A proline sits in a loop between a helix and a stretch of sheet on the target, a DNA-binding transcriptional regulator of the MarR family from Pseudomonadota. An 86-residue minibinder is designed against this surface.

Target sequence: MEAFFFGYQAFTAKPDEMLARRGLSRVHHRILFFIARYPGLSVKELLGYLGVSKQALSTPLRQLVEMRLVQSVTAEDDKRKRLLGFTAEGAKLEQALRREQARILQRVFAETGEQAVEGWLAVNRALSAGRLAGGEED

Starting binder: NKLFEEFRKLGKEAYERRDDPEFVHEFFMEVANEVTKYLPKDGSPEQTRLMRLIYKVRKLLKAKKATPEDIEEFWSLIGELIKKAQ

Predicted starting complex, target first:
């Protein structure tokens, strides 16, 4: 249990610093992650992935839009539904965050070897089974 | 160029396995995720069209109501956007 907790802290430390310089926190990073993973993600689907209330999402999402990191457009078939995407600056920020996380993983993978990486992948896939596939439906 | 040909190869595989809705859904999300990395500008009409089309196709596929025409519309837009990004 300790290894998972401390590994996560180390994995997110640099991205957290980069976000903090912009007044942003871990919830903003989670929003950016899902927008990157699911192009055209609706706000309702995002709520489902984050597992938070509409009220808890409202402020951090609005901040990202006001800072011009995230943009929204209405769906063609329902103007009450908003679809989320990056601006150019938001995409640059998400790529920079992802690059830092990739850099630490590449270093650690080289140090621990291929068998450890395969084991780590297997454990994480088992832990996440069913949770990342289930976005909320509109 | 090489990215465009790679997506066409994957599209052929997805069409061949179109009767497996879970496979097709995951495939389209992966393709869409890769294409948005090459969009030239935020707020562009092209980005808006892509976002709306991805959402539409994802919903139709999940509901098992996507037609061959919906799939062709998706690939046509992907090809158009990749050409413009080059």
């Amino acid at each position: 249990m300790e290894a998972f907790f401390f590994g996560y802290q180390a994995f997110t430390a640099k991205p957290d610093e980069m976000l903090a310089r912009r007044g942003l926190s871990r919830v903003h990073h989670r929003i950016l992650f899902f927008i990157a993973r699911y192009p055209g993600l609706s706000v309702k689907e995002l709520l489902g992935y984050l597992g938070v209330s509409k009220q808890a999402l409202s402020t951090p999402l609005r901040q990202l839009v006001e800072m011009r990191l995230v943009q929204s457009v209405t769906a063609e078939d329902d103007k009450r539904k908003r679809l989320l995407g990056f601006t150019a600056e938001g995409a640059k920020l998400e790529q920079a965050l992802r690059r830092e996380q990739a850099r630490i993983l590449q270093r650690v993978f080289a140090e621990t070897g291929e068998q450890a990486v395969e084991g780590w992948l297997a454990v994480n896939r088992a832990l996440s089974a069913g949770r990342l596939a289930g976005g909320e439906e509109d | 160029n090489k990215l465009f040909e790679e997506f066409r190869k994957l599209g052929k595989e997805a069409y061949e396995r179109r009767d497996d809705p879970e496979f097709v859904h995951e495939f389209f999300m992966e393709v869409a995720n890769e294409v948005t990395k090459y969009l030239p500008k935020d707020g562009s009409p092209e980005q808006t069209r892509l976002m709306r089309l991805i959402y539409k196709v994802r919903k139709l596929l999940k509901a098992k109501k996507a037609t061959p025409e919906d799939i062709e519309e998706f690939w046509s837009l992907i090809g158009e956007l990749i050409k413009k990004a080059q």

All structures and binding effects here are computed, not measured.

The starting binder lays its second helix against target Arg37, Tyr38 and the proline, Pro39. Its third helix reaches the same loop and crosses the target strands carrying Val73 and Leu83. Residues belong to the binder unless marked as the target's.

## Trial 1: Positions 21, 28 and 54

Problem: What follows from changing Pro21 to Glu and Phe28 to Leu in the second helix, and Ile54 to Met in the third?

Solution: The design ranks higher and becomes the running best, carrying all three changes forward. Leu28 packs against target Pro39, whereas Phe28 has no steady contact. Met54 keeps the isoleucine's contact with that proline, and position 21 stays off the target. A fuller hydrophobic cover for the ring may help, but no change is tested alone.

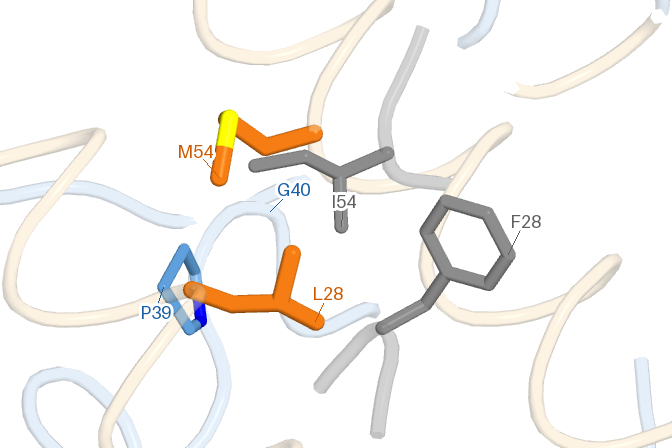
Ile54 to Met and Phe28 to Leu near target Pro39 and Gly40, with old side chains gray, new ones orange and target residues blue. Each close-up shows one of several predicted models, with close polar atoms joined by dashes; only those that persist from model to model count as bonds in the text.

## Trial 2: Positions 25, 42 and 55

Problem: How does the binder fare with His25 to Lys, Asp42 to Thr and Tyr55 to Val?

Solution: It ranks far lower, with no reliable placement on the target. In the running best, His25 rests on target Arg37 and Tyr38, and loop residue Asp42 hydrogen-bonds to the backbone of target Ala88. Tyr55 covers target Gly40 and Leu83 and hydrogen-bonds to target Asp138. Valine lacks that reach, though any of the three changes could be responsible.

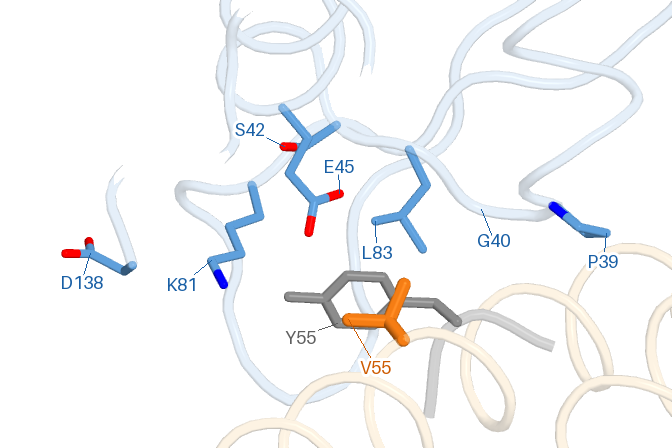
Tyr55 to Val, with target Gly40, Leu83 and Asp138.

## Trial 3: Positions 22, 28 and 43

Problem: What is the effect of Glu22 to Leu, Leu28 to Ile and, in the loop, Gly43 to Ala?

Solution: The set is predicted to weaken binding. Leu22 gives up a salt bridge with target Arg37, and Ile28, branched closer to its backbone, loses steady contact with target Pro39. Ala43 keeps its backbone hydrogen bond to target Gln71, but neighbouring Asp42 loses its bond to target Ala88. These losses cannot be weighed separately.

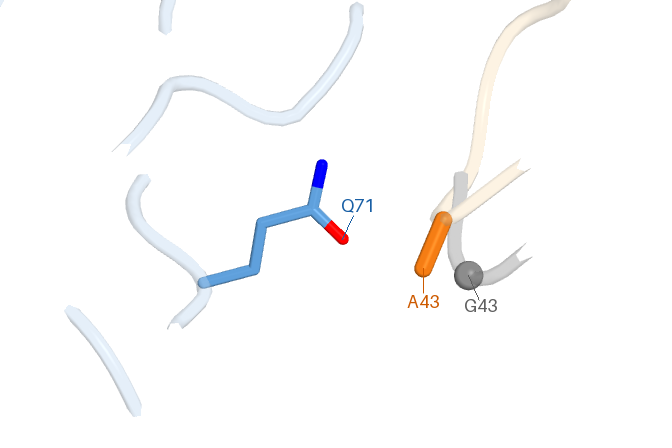
Gly43 to Ala beside target Gln71.

## Trial 4: Positions 22, 29 and 52

Problem: Where do Glu22 to Lys, Met29 to Gln and Arg52 to Gln leave the design?

Solution: It ranks about level, so the running best stands. The salt bridge to target Arg37 goes, while Gln29 adds a hydrogen bond to the backbone of target Ala36. Gln52, like the arginine, bonds to the backbone of target Thr74, and Arg49 and Lys56 now pair with target Glu76. Gains and losses may offset each other.

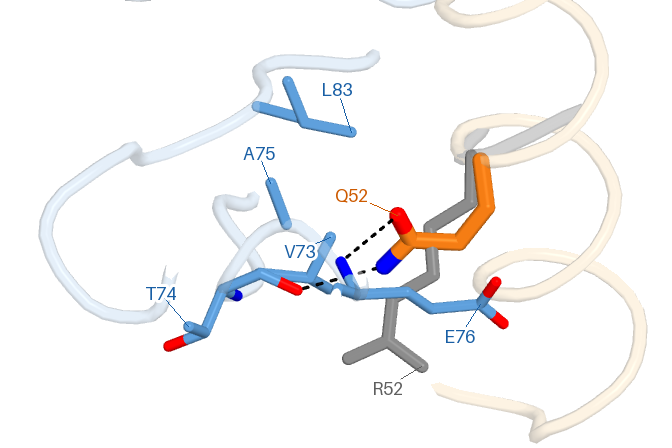
Arg52 to Gln near target Thr74, Ala75 and Glu76.

## Trial 5: Position 51

Problem: What happens when Met51, in the third helix, changes to Ile?

Solution: Predicted binding is essentially unchanged, and methionine stays. Met51 lies on target Val73, Leu84 and Gly85. Isoleucine keeps target Val73 and Gly85 and also meets target Gln71 and Leu83. This patch of sheet appears to accept either hydrophobic shape.

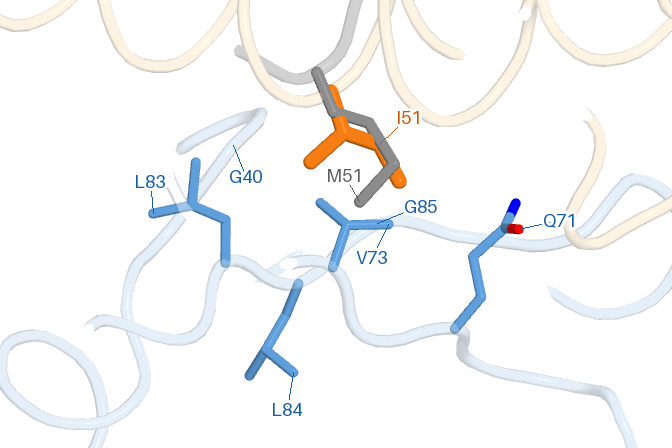
Met51 to Ile over target Val73, Leu83, Leu84 and Gly85.

## Trial 6: Position 58

Problem: How does the interface respond to Arg58 to Ala, further along the third helix?

Solution: The design ranks far lower, and no dependable bound arrangement emerges. Arg58 leans on target Tyr38, hydrogen-bonds to the backbone of target Pro39 and Gly40, and forms a salt bridge with target Glu45. Alanine has neither the length nor the charged tip for this, suggesting that the arginine anchors the helix.

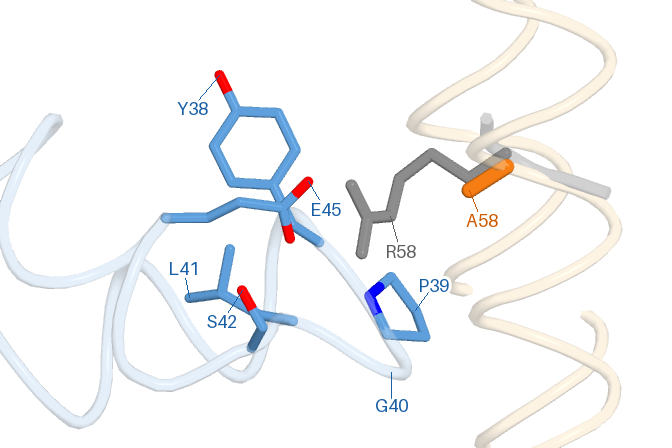
Arg58 to Ala, with target Tyr38, Pro39, Gly40 and Glu45.

## Trial 7: Position 54

Problem: What does Met54 to Gly do?

Solution: The modelled interface deteriorates. Methionine presses against target Pro39, which glycine only grazes, and contacts with target Ala36, Arg37 and Ala88 disappear elsewhere. The proline probably needs a side chain to cover it, and glycine may also loosen the binder's helix.

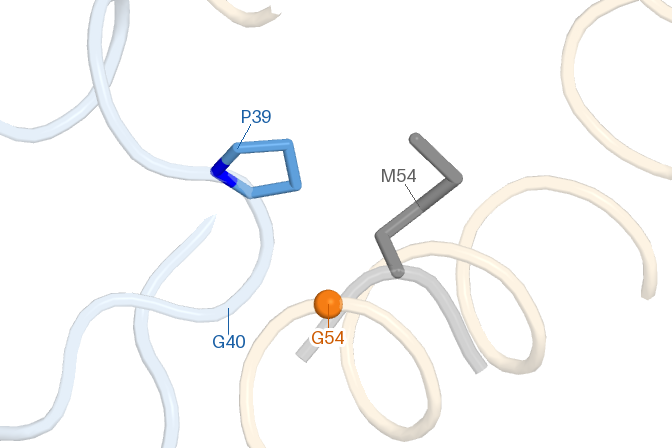
Met54 to Gly beside target Pro39 and Gly40.

## Trial 8: Positions 55 and 62

Problem: How do Tyr55 to Leu and Lys62 to Arg, both in the third helix, affect the design?

Solution: They are predicted to impair binding severely, leaving the binder's position uncertain. Lys62 only brushes target Tyr49, whereas Tyr55 has substantial contacts with target Gly40, Leu83 and Asp138. Losing the ring and hydroxyl is thus the likelier cause, though it is not isolated.

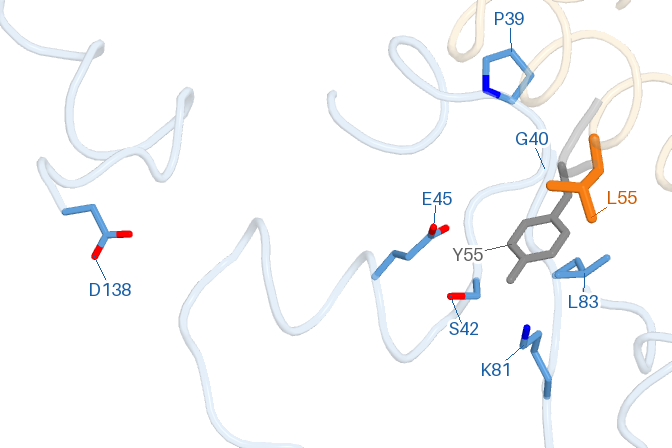
Tyr55 to Leu, with target Gly40, Leu83 and Asp138.

## Trial 9: Positions 25, 32 and 54

Problem: What comes of His25 to Ile, Ala32 to Tyr and Met54 to Leu?

Solution: This combination ranks lower. The binder shifts, and Ile25 loses the histidine's contacts with target Arg37 and Tyr38. Leu54 still meets target Pro39, but Tyr32 only skims the loop where alanine sits snugly on the proline. The larger ring may not fit there, though the other changes could contribute.

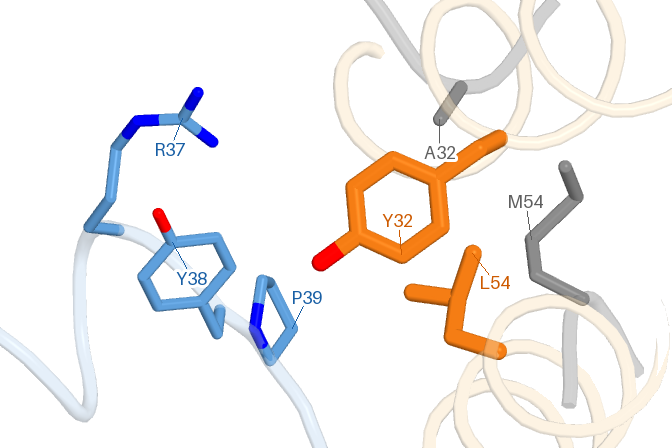
Ala32 to Tyr and Met54 to Leu near target Arg37, Tyr38 and Pro39, with the old binder laid onto the new pose.

## Trial 10: Positions 51 and 54

Problem: What is the result of pairing Met51 to Gln with Met54 to Leu?

Solution: The design falls far lower in rank, with no trustworthy model of the complex. The methionines normally cover target Val73, Leu84, Gly85 and Pro39. A polar amide may suit the hydrophobic patch under position 51 poorly, but Leu54 also appears in the previous lower-ranked design and may share the blame.

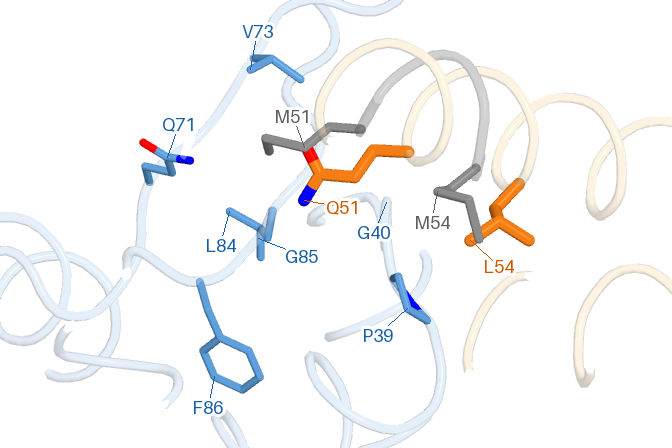
Met51 to Gln and Met54 to Leu, with target Pro39, Val73, Leu84 and Gly85.

## Trial 11: Position 29

Problem: How does Met29 to Arg, in the second helix, turn out?

Solution: It is predicted to strengthen binding, and Arg29 joins the running best. The arginine keeps methionine's contact with target Ala36 and extends to target Arg98, while Lys62 gains contact with target Glu136. Extra packing may help, but it brings two positive charges close together, so the contacts explain the gain only partly.

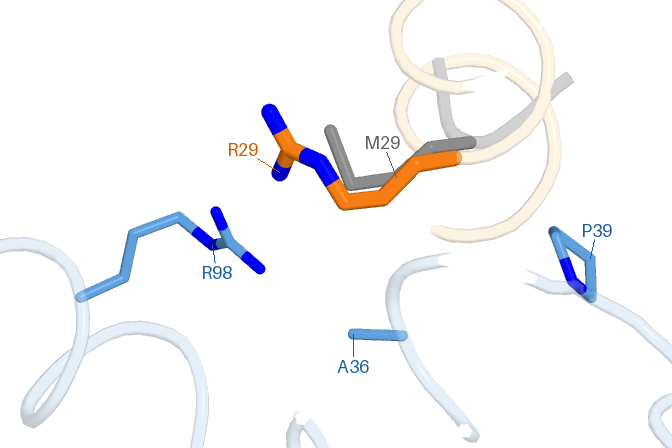
Met29 to Arg near target Ala36, Pro39 and Arg98.

## Trial 12: Positions 25 and 58

Problem: What happens with His25 to Tyr and Arg58 to Gln?

Solution: The modelled interface deteriorates sharply. Tyr25 preserves the histidine's packing against target Arg37 and Tyr38. Gln58 still reaches target Tyr38 and the backbone of target Pro39, but loses target Gly40 and Glu45. Those losses point to the shorter, neutral glutamine as the probable cause.

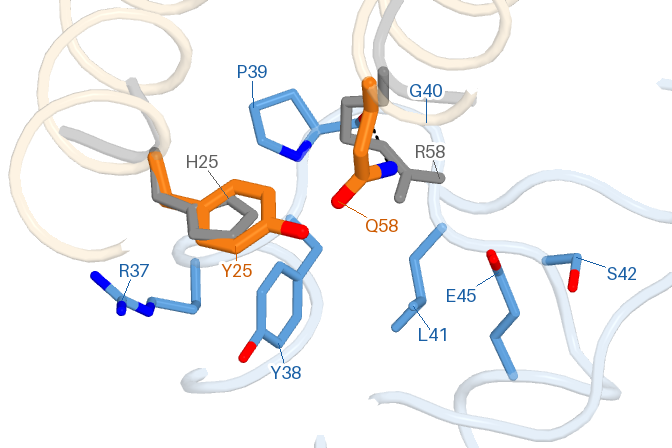
Arg58 to Gln and His25 to Tyr, with target Arg37, Tyr38, Gly40 and Glu45.

## Trial 13: Position 47

Problem: What does Gln47 to Phe, early in the third helix, do to the ranking?

Solution: The ranking holds about steady, and glutamine stays. Phenylalanine trades a hydrogen bond with target Gln71 for packing against target Gln71, Val73 and Gly85. Meanwhile Met51 loses target Gln71, Leu84 and Gly85, so the ring seems mostly to take over its neighbour's surface.

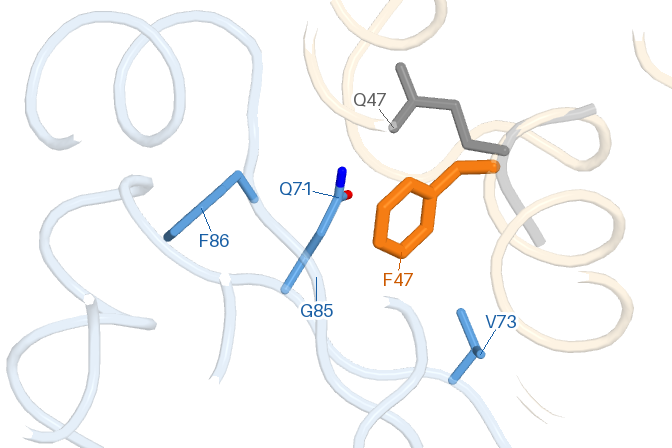
Gln47 to Phe over target Gln71, Val73 and Gly85.

## Trial 14: Positions 55 and 58

Problem: Where does the design land with Tyr55 to Met and Arg58 to Tyr?

Solution: It ranks lower. Met55 lies on target Pro39 and Gly40, without the tyrosine's hydrogen bonds to target Lys81 and Asp138. Tyr58 keeps only the contact with target Tyr38. The binder shifts, and Arg52 lets go of target Thr74. Packing apparently does not make up for the missing polar bonds.

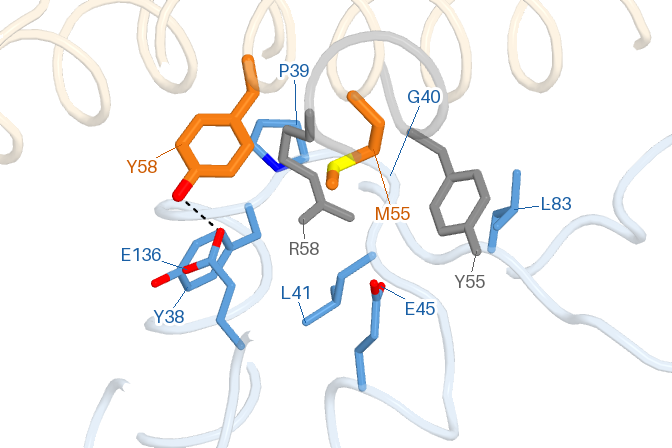
Tyr55 to Met and Arg58 to Tyr, with target Tyr38, Pro39, Gly40 and Glu45.

## Trial 15: Positions 33, 42 and 54

Problem: What follows from Asn33 to Thr, Asp42 to Ala and Met54 to Ile?

Solution: Together they are predicted to weaken binding greatly. Thr33 makes closer contact with target Gln95, and Ile54 still meets target Pro39. Ala42 stays against target Thr87 but cannot accept the hydrogen bond from the backbone of target Ala88. Arg58 also slips from target Tyr38 and Gly40. Either loss could matter, and no single change can be blamed.

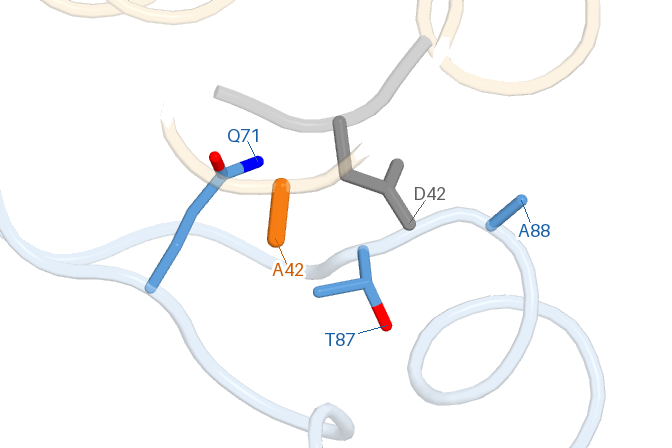
Asp42 to Ala beside target Thr87 and Ala88.

## Trial 16: Positions 48, 52 and 58

Problem: How does the third helix respond to Thr48 to Arg, Arg52 to Leu and Arg58 to Tyr?

Solution: The design ranks far lower. Arg48 rests on target Val73 as threonine does, but Leu52 cannot hydrogen-bond to target Thr74. Tyr58 again lacks the bonds to the target's loop backbone and Glu45. Losing polar links at both positions plausibly explains the drop.

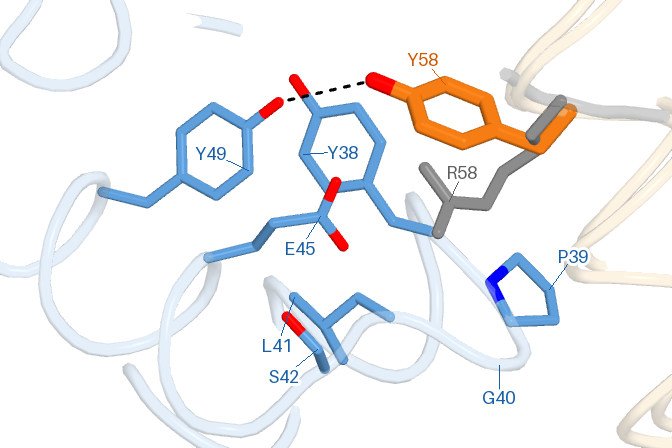
Arg58 to Tyr, with target Tyr38, Pro39, Gly40 and Glu45.

## Trial 17: Positions 22 and 52

Problem: What is the effect of Glu22 to Leu with Arg52 to Asn?

Solution: Predicted binding stays much the same, and neither change is kept. Leu22 forfeits the salt bridge to target Arg37. Asn52 exchanges the bonds to target Thr74 for one to the backbone of target Glu76, and Arg49 pairs with that glutamate. As in trial 4, a shorter polar residue seems to serve at position 52, and the bridge from position 22 looks dispensable.

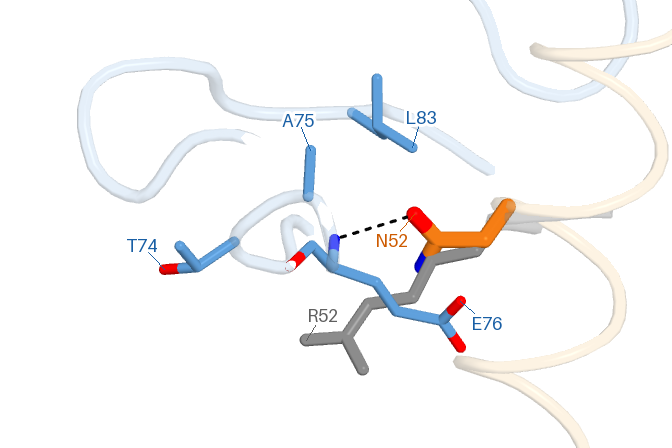
Arg52 to Asn near target Thr74, Glu76 and Leu83.

## Trial 18: Position 58

Problem: What happens when Arg58 changes to Lys?

Solution: The change is predicted to impair binding heavily. Lysine retains the salt bridge with target Glu45 but loses target Tyr38 and the backbone bonds to target Pro39 and Gly40. Lys59 also loses its bridge to that glutamate. Charge alone appears insufficient: arginine's broad, flat guanidinium group can engage the loop and the acid at once.

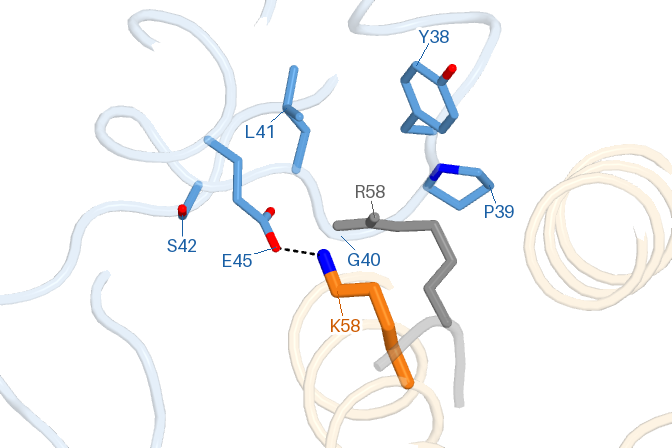
Arg58 to Lys, with target Tyr38, Pro39, Gly40 and Glu45.

## Trial 19: Positions 21 and 36

Problem: How do Glu21 to Arg and Thr36 to Ala, both in the second helix, affect the design?

Solution: The modelled interface improves, and both changes enter the running best. Neither position touches the target steadily before or after, and Lys62 loses its contact with target Glu136. The contacts do not explain this gain.

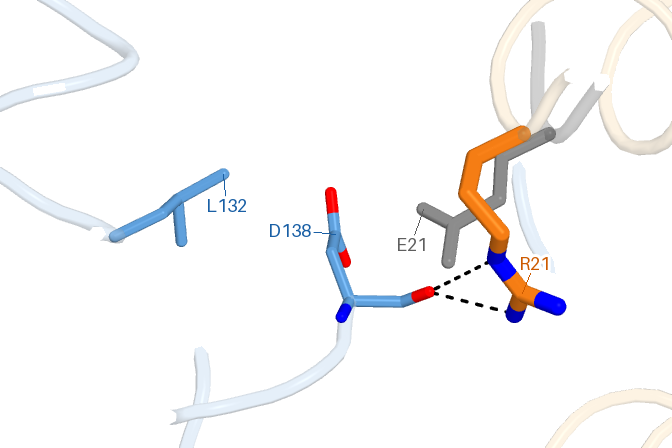
Glu21 to Arg, with target Leu132 and Asp138.

## The final design

The design from trial 19 is the best overall, ranking far higher than the start with a confidently predicted interface. Relative to the start, it carries Pro21 to Arg, Phe28 to Leu, Met29 to Arg, Thr36 to Ala and Ile54 to Met.

Final binder: NKLFEEFRKLGKEAYERRDDREFVHEFLREVANEVAKYLPKDGSPEQTRLMRLMYKVRKLLKAKKATPEDIEEFWSLIGELIKKAQ

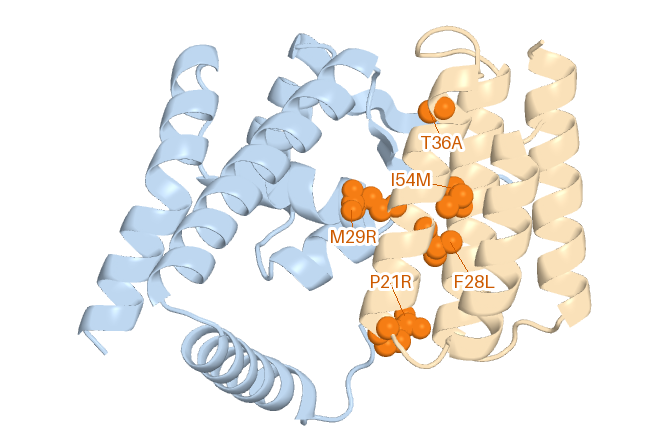
The final complex, with the target pale blue, the binder pale orange and side chains that differ from the start as orange spheres.

## What this target wants

The predictions most clearly favor arginine at position 58, tying the backbone of target Pro39 and Gly40 to target Glu45. Every design that replaces it ranks lower, even with lysine. They also favor a hydrophobic cover for target Pro39, supplied by Leu28, a small Ala32 and Met54, and they prefer arginine to methionine at position 29.

Over the target's sheet, methionine or isoleucine suits position 51, and glutamine or phenylalanine suits position 47. Position 52 appears to accept several side chains that can hydrogen-bond to the target's backbone, while the charge at position 22 seems optional. Tyr55 and Asp42 look worth keeping, although each is only replaced alongside other changes.

The predictions argue against glycine at position 54 and, less certainly, against a bulky ring at 32, a polar side chain at 51 or an aliphatic one at 55.